A loop phenylalanine stood out at the binding site of Mini-ribonuclease 3 from Clostridium, where side chains from two helices of an 86-residue minibinder gathered around it. All structures and outcomes here were computed, and none was measured in an experiment.

Target sequence: METGLNAFKEALHLKHVEAGEYSPLALAYIGDAVYELAIRTLVMNRGNMQVNKMHKKTANLVKADAQARFYLLLEEELTDAEKTAYRRGRNAKSFTMPKHATMKDYRMATGFEALMGYLYLTEQFDRMAELLGKGLEQMGELISL

Starting binder sequence: GEEELEEKEREFAKFIEKKVAEFFEMVKNGASLDVLSAFLDGVIAAAAKKAPNQDSYGAAYLLLRKVGYSGSVEVLEAQEAAEENQ

Predicted complex (target, then binder):
Amino acid sequence: METGLNAFKEALHLKHVEAGEYSPLALAYIGDAVYELAIRTLVMNRGNMQVNKMHKKTANLVKADAQARFYLLLEEELTDAEKTAYRRGRNAKSFTMPKHATMKDYRMATGFEALMGYLYLTEQFDRMAELLGKGLEQMGELISL
Amino acid sequence: GEEELEEKEREFAKFIEKKVAEFFEMVKNGASLDVLSAFLDGVIAAAAKKAPNQDSYGAAYLLLRKVGYSGSVEVLEAQEAAEENQ
């Protein structure tokens, strides 16, 4: 893919940085944005609607347990490098959440976001699209062609 | 030292955990999306000042974004249920 992040690199004068030089929380930081952008795009493509309805549909797919499920659906498809990126994020610093979420879901969501950040920063956009499409299809979120 | 940093990290974690509990209590009590969003923005701003290191801040930031999504779902589902009962 010759566009996307490469276009940003030239326009914004970005230095090359290996994805492995970023902390796992930094990978999850950018992955959070990239994943949400993909989901917002999917939701908006379904048709015009009130923004609060777009937000609800997006939130249902980007909340921690949804991302944890997404990872589990894709787990067998991941390469060793992709699993490593996921595990770095899953094992990163986290908090205890006794009342409203399992620690497992939040850690898995951070792992999934680190995976997305890894793929984005290494410009593996076709691979990101493949994984997103497979997971969303298995979740029943894609419109039949 | 390490002992002082560990104590500051524990204090920060207690602060974040308390704020998340407060957030979901607000959700349970029917707070609007605008009120909840403002509350989380305030917690994120406080975390930037209180976090003893960047990893603590980053963990809090990512957690609070996901907490916000869970809260939004609960609020909007409650609104839909109330509309169906009218």
């Amino acid at each position: 893919m010759e566009t996307g992040l490469n276009a940003f690199k030239e326009a914004l004068h970005l230095k090359h940085v290996e994805a492995g030089e970023y902390s796992p929380l930094a990978l999850a930081y950018i992955g959070d944005a990239v994943y949400e952008l993909a989901i917002r795009t999917l939701v908006m493509n379904r048709g015009n609607m009130q923004v609060n309805k777009m937000h609800k549909k997006t939130a249902n797919l980007v909340k921690a347990d949804a991302q944890a499920r997404f990872y589990l659906l894709l787990e067998e498809e991941l390469t060793d490098a992709e699993k490593t990126a996921y595990r770095r994020g899953r094992n990163a610093k986290s908090f205890t959440m006794p009342k409203h979420a399992t620690m497992k879901d939040y850690r898995m969501a951070t792992g999934f976001e680190a995976l997305m950040g890894y793929l984005y920063l290494t410009e593996q956009f076709d691979r990101m699209a493949e994984l997103l499409g497979k997971g969303l299809e298995q979740m029943g979120e894609l419109i039949s062609l | 030292g390490e002992e002082e940093l560990e104590e500051k990290e524990r204090e920060f974690a207690k602060f974040i955990e308390k704020k998340v509990a407060e957030f979901f209590e607000m959700v349970k009590n029917g707070a609007s999306l605008d009120v909840l969003s403002a509350f989380l923005d305030g917690v994120i701003a406080a975390a930037a000042k209180k976090a003893p290191n960047q990893d603590s801040y980053g963990a809090a930031y990512l957690l609070l974004r996901k907490v916000g999504y869970s809260g939004s779902v609960e609020v909007l589902e409650a609104q839909e249920a109330a509309e169906e009962n009218q």

That target residue, Phe95, met Phe12, Ala13 and Ile16 from the binder's first helix and Ala59, Ala60 and Leu63 from its third. The third helix also ran across the helical part of the site. Each trial was compared with its parent, the best design up to that point.

## Trial 1: L63A and S72E

L63A with S72E, both in the third helix, left predicted binding about as good as the parent's. Binder Leu63 had rested against target Phe95, Met97 and Tyr106, whereas alanine only grazed the two rings. Glu72 kept the hydrogen bond that serine had made to target His55. The contacts did not explain why the lost packing cost so little. Neither edit was kept.

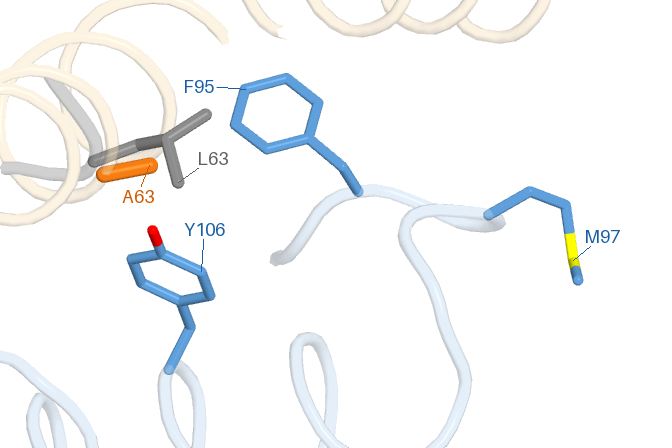
L63A beside target Phe95, Met97 and Tyr106, with the old side chain gray, the new one orange and target residues blue. Dashes in these pictures mark polar contacts in a single prediction; the discussion ignores those that don't recur across predictions.

## Trial 2: A59N

When A59N was evaluated, the binder was predicted to bind far more weakly than the parent. Binder Ala59 had lain against target Lys93 and Phe95. Asparagine kept both, reached Leu25 and hydrogen-bonded to the Lys93 backbone. Burying a larger, polar amide between hydrophobic side chains may have cost more than these contacts returned, and the edit was dropped.

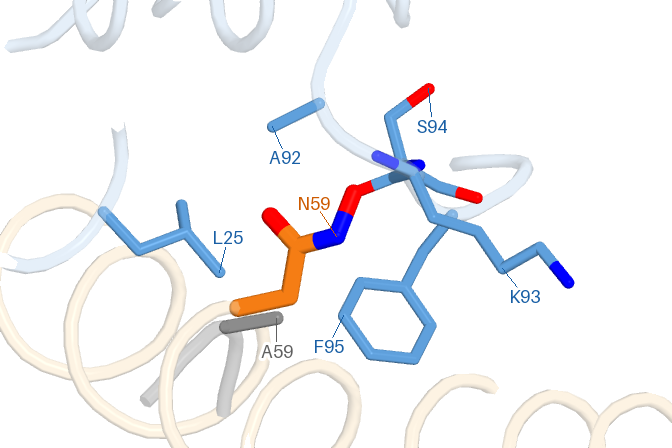
A59N with target Leu25, Lys93 and Phe95.

## Trial 3: D55K, L62F and E77W

With D55K, L62F and E77W, modelled binding got much worse. In the parent's third helix, Asp55 had touched target Leu25, Leu62 had met Leu25 and Ala28, and Glu77 had skimmed Lys56 and Asn60. The variant could not be placed reliably on the target, so the charge changes and the added bulk could not be judged separately. The parent was retained.

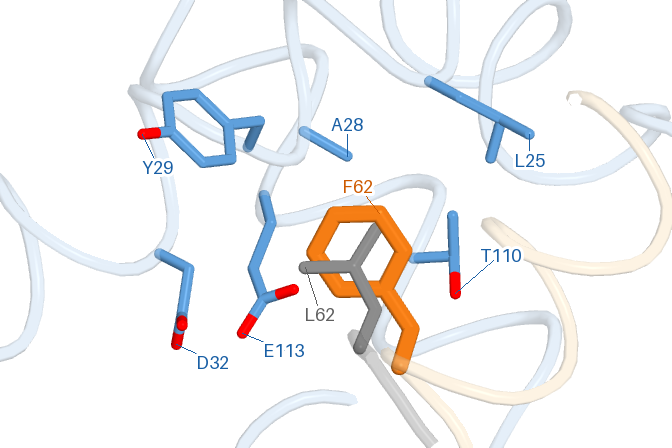
L62F with target Leu25, Ala28, Tyr29 and Asp32.

## Trial 4: K66I

In the K66I variant, the predicted association was weaker than in the parent. Binder Lys66 had laid its hydrocarbon stem along target Ala64, Tyr106 and Ala109 and ended in a salt bridge with Glu113. Isoleucine kept only Ala64 and Tyr106, which suggested that a short, nonpolar side chain could do just part of the job. Lysine stayed.

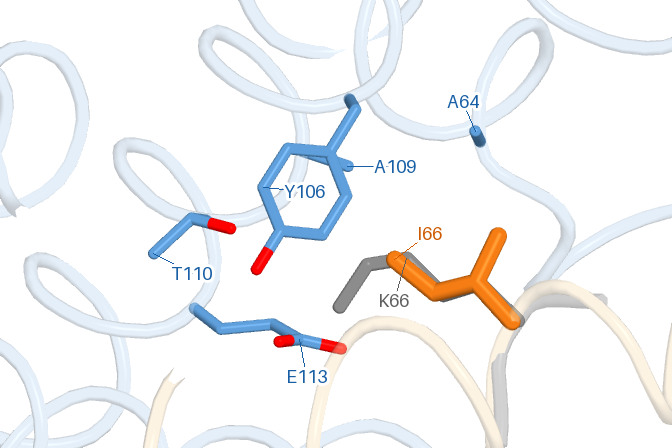
K66I with target Ala64, Tyr106, Ala109 and Glu113.

## Trial 5: G58Y and K66L

For G58Y with K66L, predicted affinity was far lower than the parent's. Binder Gly58 had only brushed target Leu25, and tyrosine added a large ring there. Leucine removed the charge that had paired with target Glu113. No dependable binding arrangement emerged, neither edit could be blamed alone, and both were discarded.

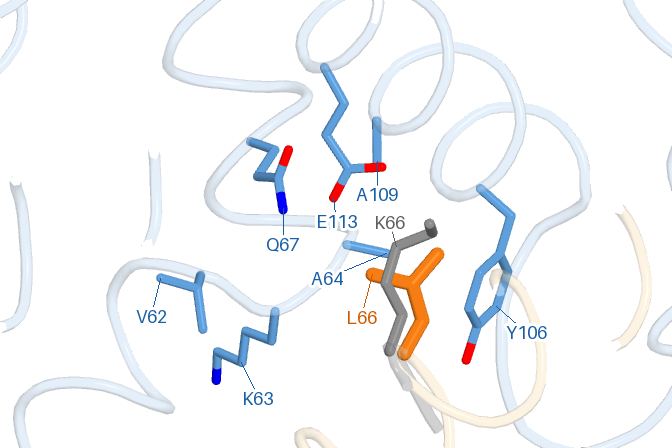
K66L, laid onto the parent's pose, with target Ala64, Tyr106, Ala109 and Glu113.

## Trial 6: Q79E

Q79E left the design an equally good binder in the prediction. Neither glutamine nor glutamate at this position, late in the third helix, made lasting contact with the target, so the new charge probably had little to act on. The edit was not carried forward.

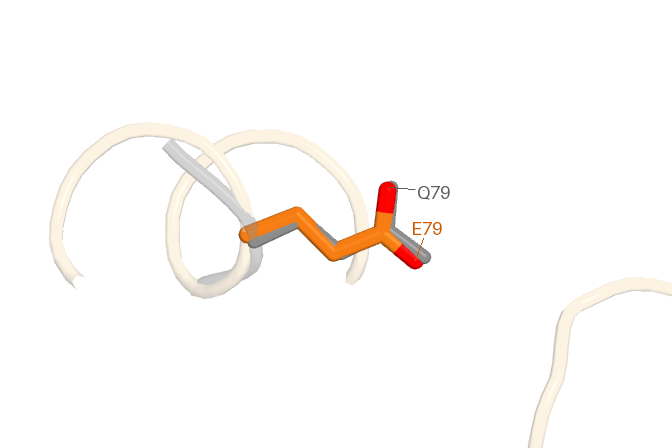
Q79E, with no target residue near enough to be drawn.

## Trial 7: E80S

On evaluation, the E80S binder was expected to bind about as strongly as the parent. Binder Glu80 had formed a salt bridge with target Lys56, which serine scarcely reached. Ion pairs at an interface's edge often add little because water competes for both partners, and that may have applied here. Glutamate remained.

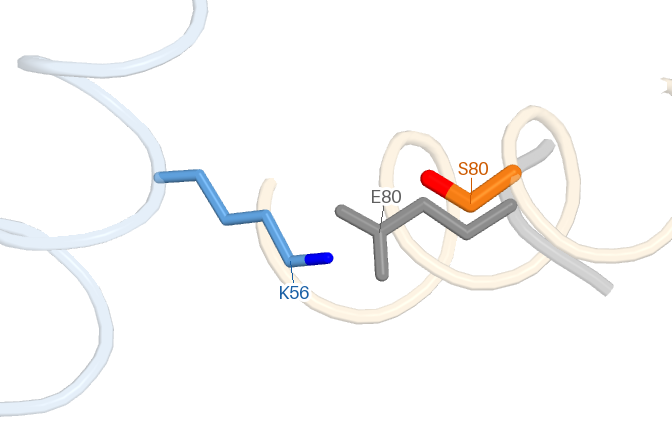
E80S beside target Lys56.

## Trial 8: Q54E, S56D and Y69A

With Q54E, S56D and Y69A, computed binding got better. Binder position 54 had no stable contact before or after. Ser56 had hardly reached the target loop, whereas Asp56 formed a salt bridge with its Lys93. Further along the third helix, Ala69 gave up tyrosine's hydrogen bond to target Glu36 and its contact with His55, but still sat against target Ala59, Val62 and Lys63. Binder Leu76 now met His55.

The new ion pair or an easier fit at position 69 could have accounted for the gain, but neither was tested alone. All three edits entered the new parent.

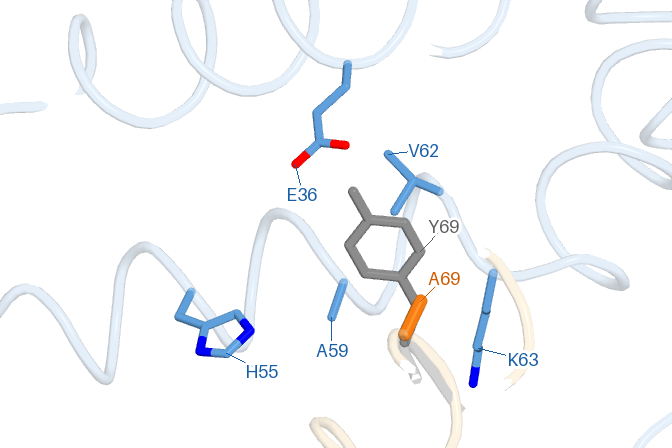
Y69A with target Glu36, His55, Ala59, Val62 and Lys63.

## Trial 9: A21I and F23L

In the variant carrying A21I and F23L, the modelled association was stronger than in the parent. Neither first-helix position touched the target consistently, before or after. Elsewhere, binder Leu33 gained contact with target His55, while binder Glu17 let go of target Thr96 and binder Ser72 lost its hydrogen bond to His55. These shifts did not explain the gain, though altered packing within the binder was a possibility. Both edits were carried forward.

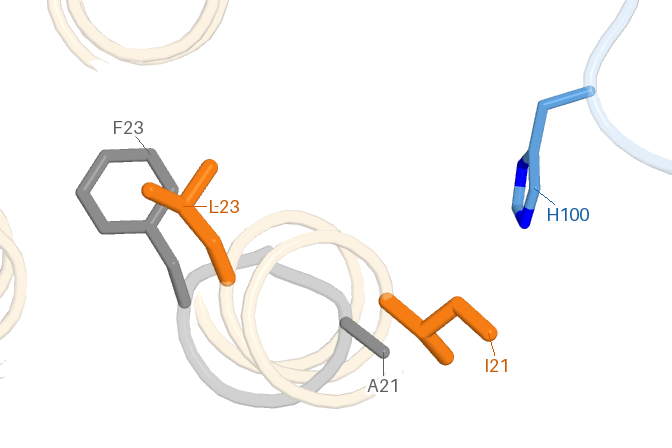
A21I and F23L with target His100.

## Trial 10: Y61S

Y61S left the design a much weaker predicted binder. Binder Tyr61 had leaned on target Tyr29, whereas serine held no target contact. Binder Leu33 also parted from target His55, and binder Ala69 from target Ala59 and Val62. The aromatic pair therefore seemed to help seat the wider interface, and tyrosine was retained.

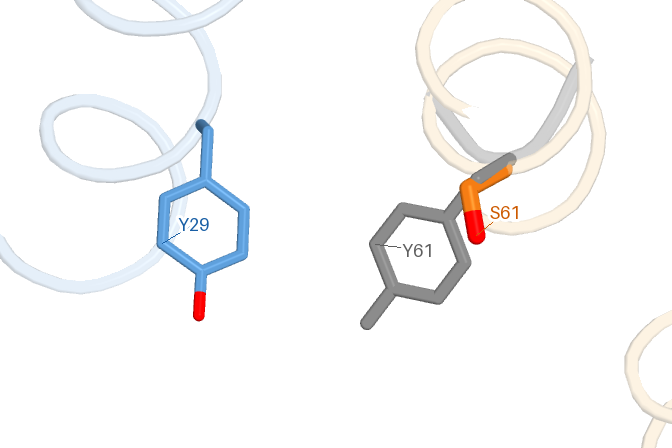
Y61S beside target Tyr29.

## Trial 11: I21V, F24Q and K66H

Evaluated with I21V, F24Q and K66H, the binder was predicted to bind more weakly than the parent. Binder positions 21 and 24 had no persistent target contact in either design. His66 preserved lysine's packing but exchanged the salt bridge to target Glu113 for a hydrogen bond, and binder Ala69 lost target Val62. The stiffer histidine may have fitted less well, or the first-helix edits may have loosened the binder itself. None was kept.

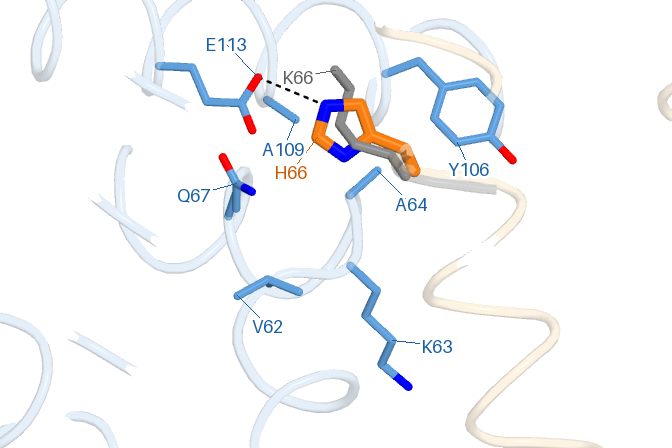
K66H with target Ala64, Tyr106, Ala109 and Glu113.

## Trial 12: G58L

With G58L, predicted binding improved. Binder Gly58 had made no firm contact, whereas leucine covered target Leu25, Ala26 and Tyr29. Binder Glu17 also regained target Thr96, hydrogen-bonding to its backbone and side chain. Leucine probably buried an unused hydrophobic patch, and may also have steadied the third helix, since glycine favors helices poorly. This variant became the parent.

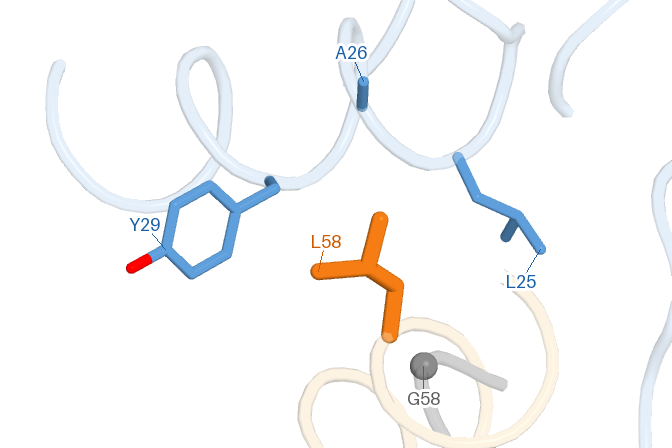
G58L with target Leu25, Ala26 and Tyr29.

## Trial 13: L58T and A59K

In the variant with L58T and A59K, the computed association was weaker than in the parent. Binder Thr58 kept target Leu25 but lost Ala26 and Tyr29. Binder Lys59 added target Lys93 and Ser94 to alanine's contacts, while Glu17 again lost target Thr96. Uncovering the patch or placing a long cation beside Lys93 could each have hurt, and both edits were dropped.

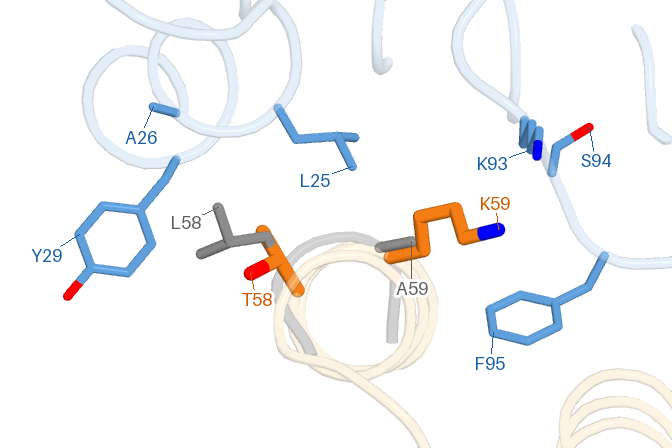
L58T and A59K with target Leu25, Ala26, Tyr29, Lys93 and Phe95.

## Trial 14: L76M

For L76M, predicted affinity was similar to the parent's. Binder Leu76 had touched target Asn52, His55 and Lys56, and methionine kept the last two. Binder Leu33 and Ser72 lost His55, while the first helix gained contacts with target Met97 and Pro98. Either hydrophobic side chain appeared adequate, and leucine stayed.

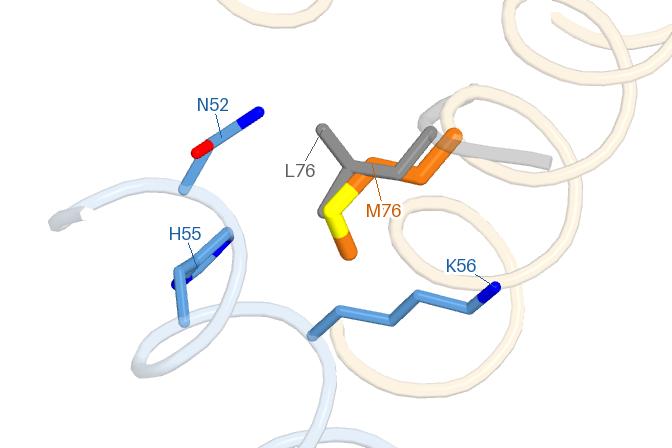
L76M with target Asn52, His55 and Lys56.

## Trial 15: K66Q and V73Y

K66Q with V73Y left modelled binding about level with the parent's. Binder Gln66 lost the salt bridge and the contacts with target Ala109 and Thr110, but hydrogen-bonded to Glu113 and the Ala64 backbone. Binder Val73 had met target Ala59 and Asn60, whereas tyrosine spanned Lys56, Asn60 and Lys63. A flexible polar side chain may have stood in for lysine, or tyrosine may have offset a loss. The parent was unchanged.

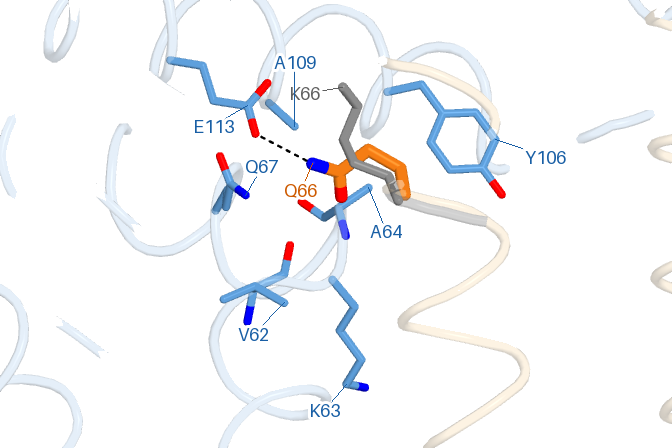
K66Q with target Ala64, Tyr106 and Glu113.

## Trial 16: L62F and E77Q

When L62F and E77Q were evaluated, the binder was expected to bind far more weakly than the parent. Binder Leu62 had nestled against target Ala28, Tyr29 and Asp32. Phenylalanine lay instead against Ala109, Thr110 and Glu113, the target residues used by binder Lys66, which lost Ala109 and found new partners including Asp32. Gln77 kept glutamate's contact with target Lys56.

A ring too bulky for leucine's place was the likelier cause, consistent with trial 3, although L62F was never tested alone. Neither edit was kept.

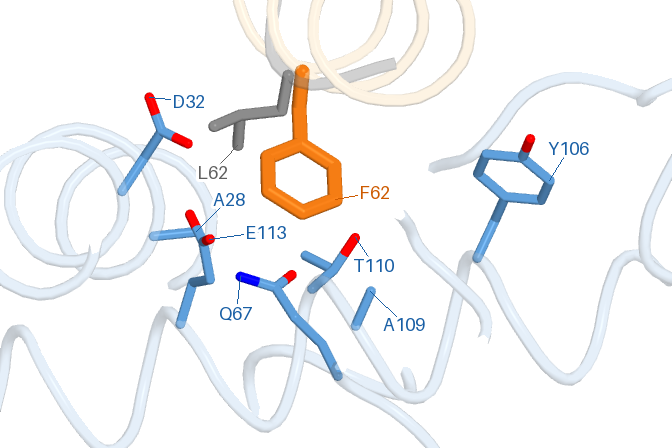
L62F with target Ala28, Asp32, Ala109, Thr110 and Glu113.

## The final design

The best design came from trial 12 and carried A21I, F23L, Q54E, S56D, G58L and Y69A. It was predicted to bind far better than the starting design, with a confidently modelled interface.

Final binder sequence: GEEELEEKEREFAKFIEKKVIELFEMVKNGASLDVLSAFLDGVIAAAAKKAPNEDDYLAAYLLLRKVGASGSVEVLEAQEAAEENQ

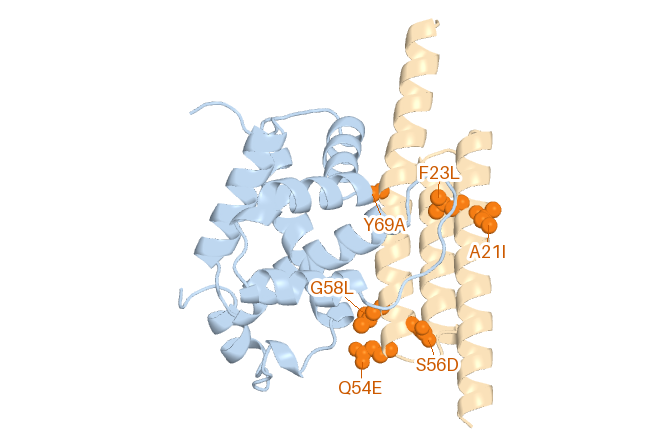
The whole final complex, with the target pale blue, the binder pale orange and side chains that differ from the start as orange spheres.

The predictions favored hydrophobic cover for target Leu25, Ala26, Ala28 and Tyr29, supplied by leucine at binder position 58, an aromatic ring at 61 and leucine at 62. Beside target Phe95 they favored a small residue at binder position 59, as both variants with larger side chains there fared worse despite extra contacts. Position 66 suited a long, flexible side chain with a polar tip reaching target Glu113. The best design also paired binder Glu9 and Asp56 with target Lys93, and binder Arg65 with target Asp32 and Glu36, though none of these pairs was tested alone. Binder Ala69, Ile21 and Leu23 were likewise favored only in combinations.

Binder positions 63, 72, 73, 76, 79 and 80 tolerated the edits tried. The predictions argued against serine at 61, asparagine at 59 and isoleucine at 66. Less certainly, because other edits came with them, they also disfavored tyrosine or threonine at 58, lysine at 59, phenylalanine at 62, and leucine or histidine at 66.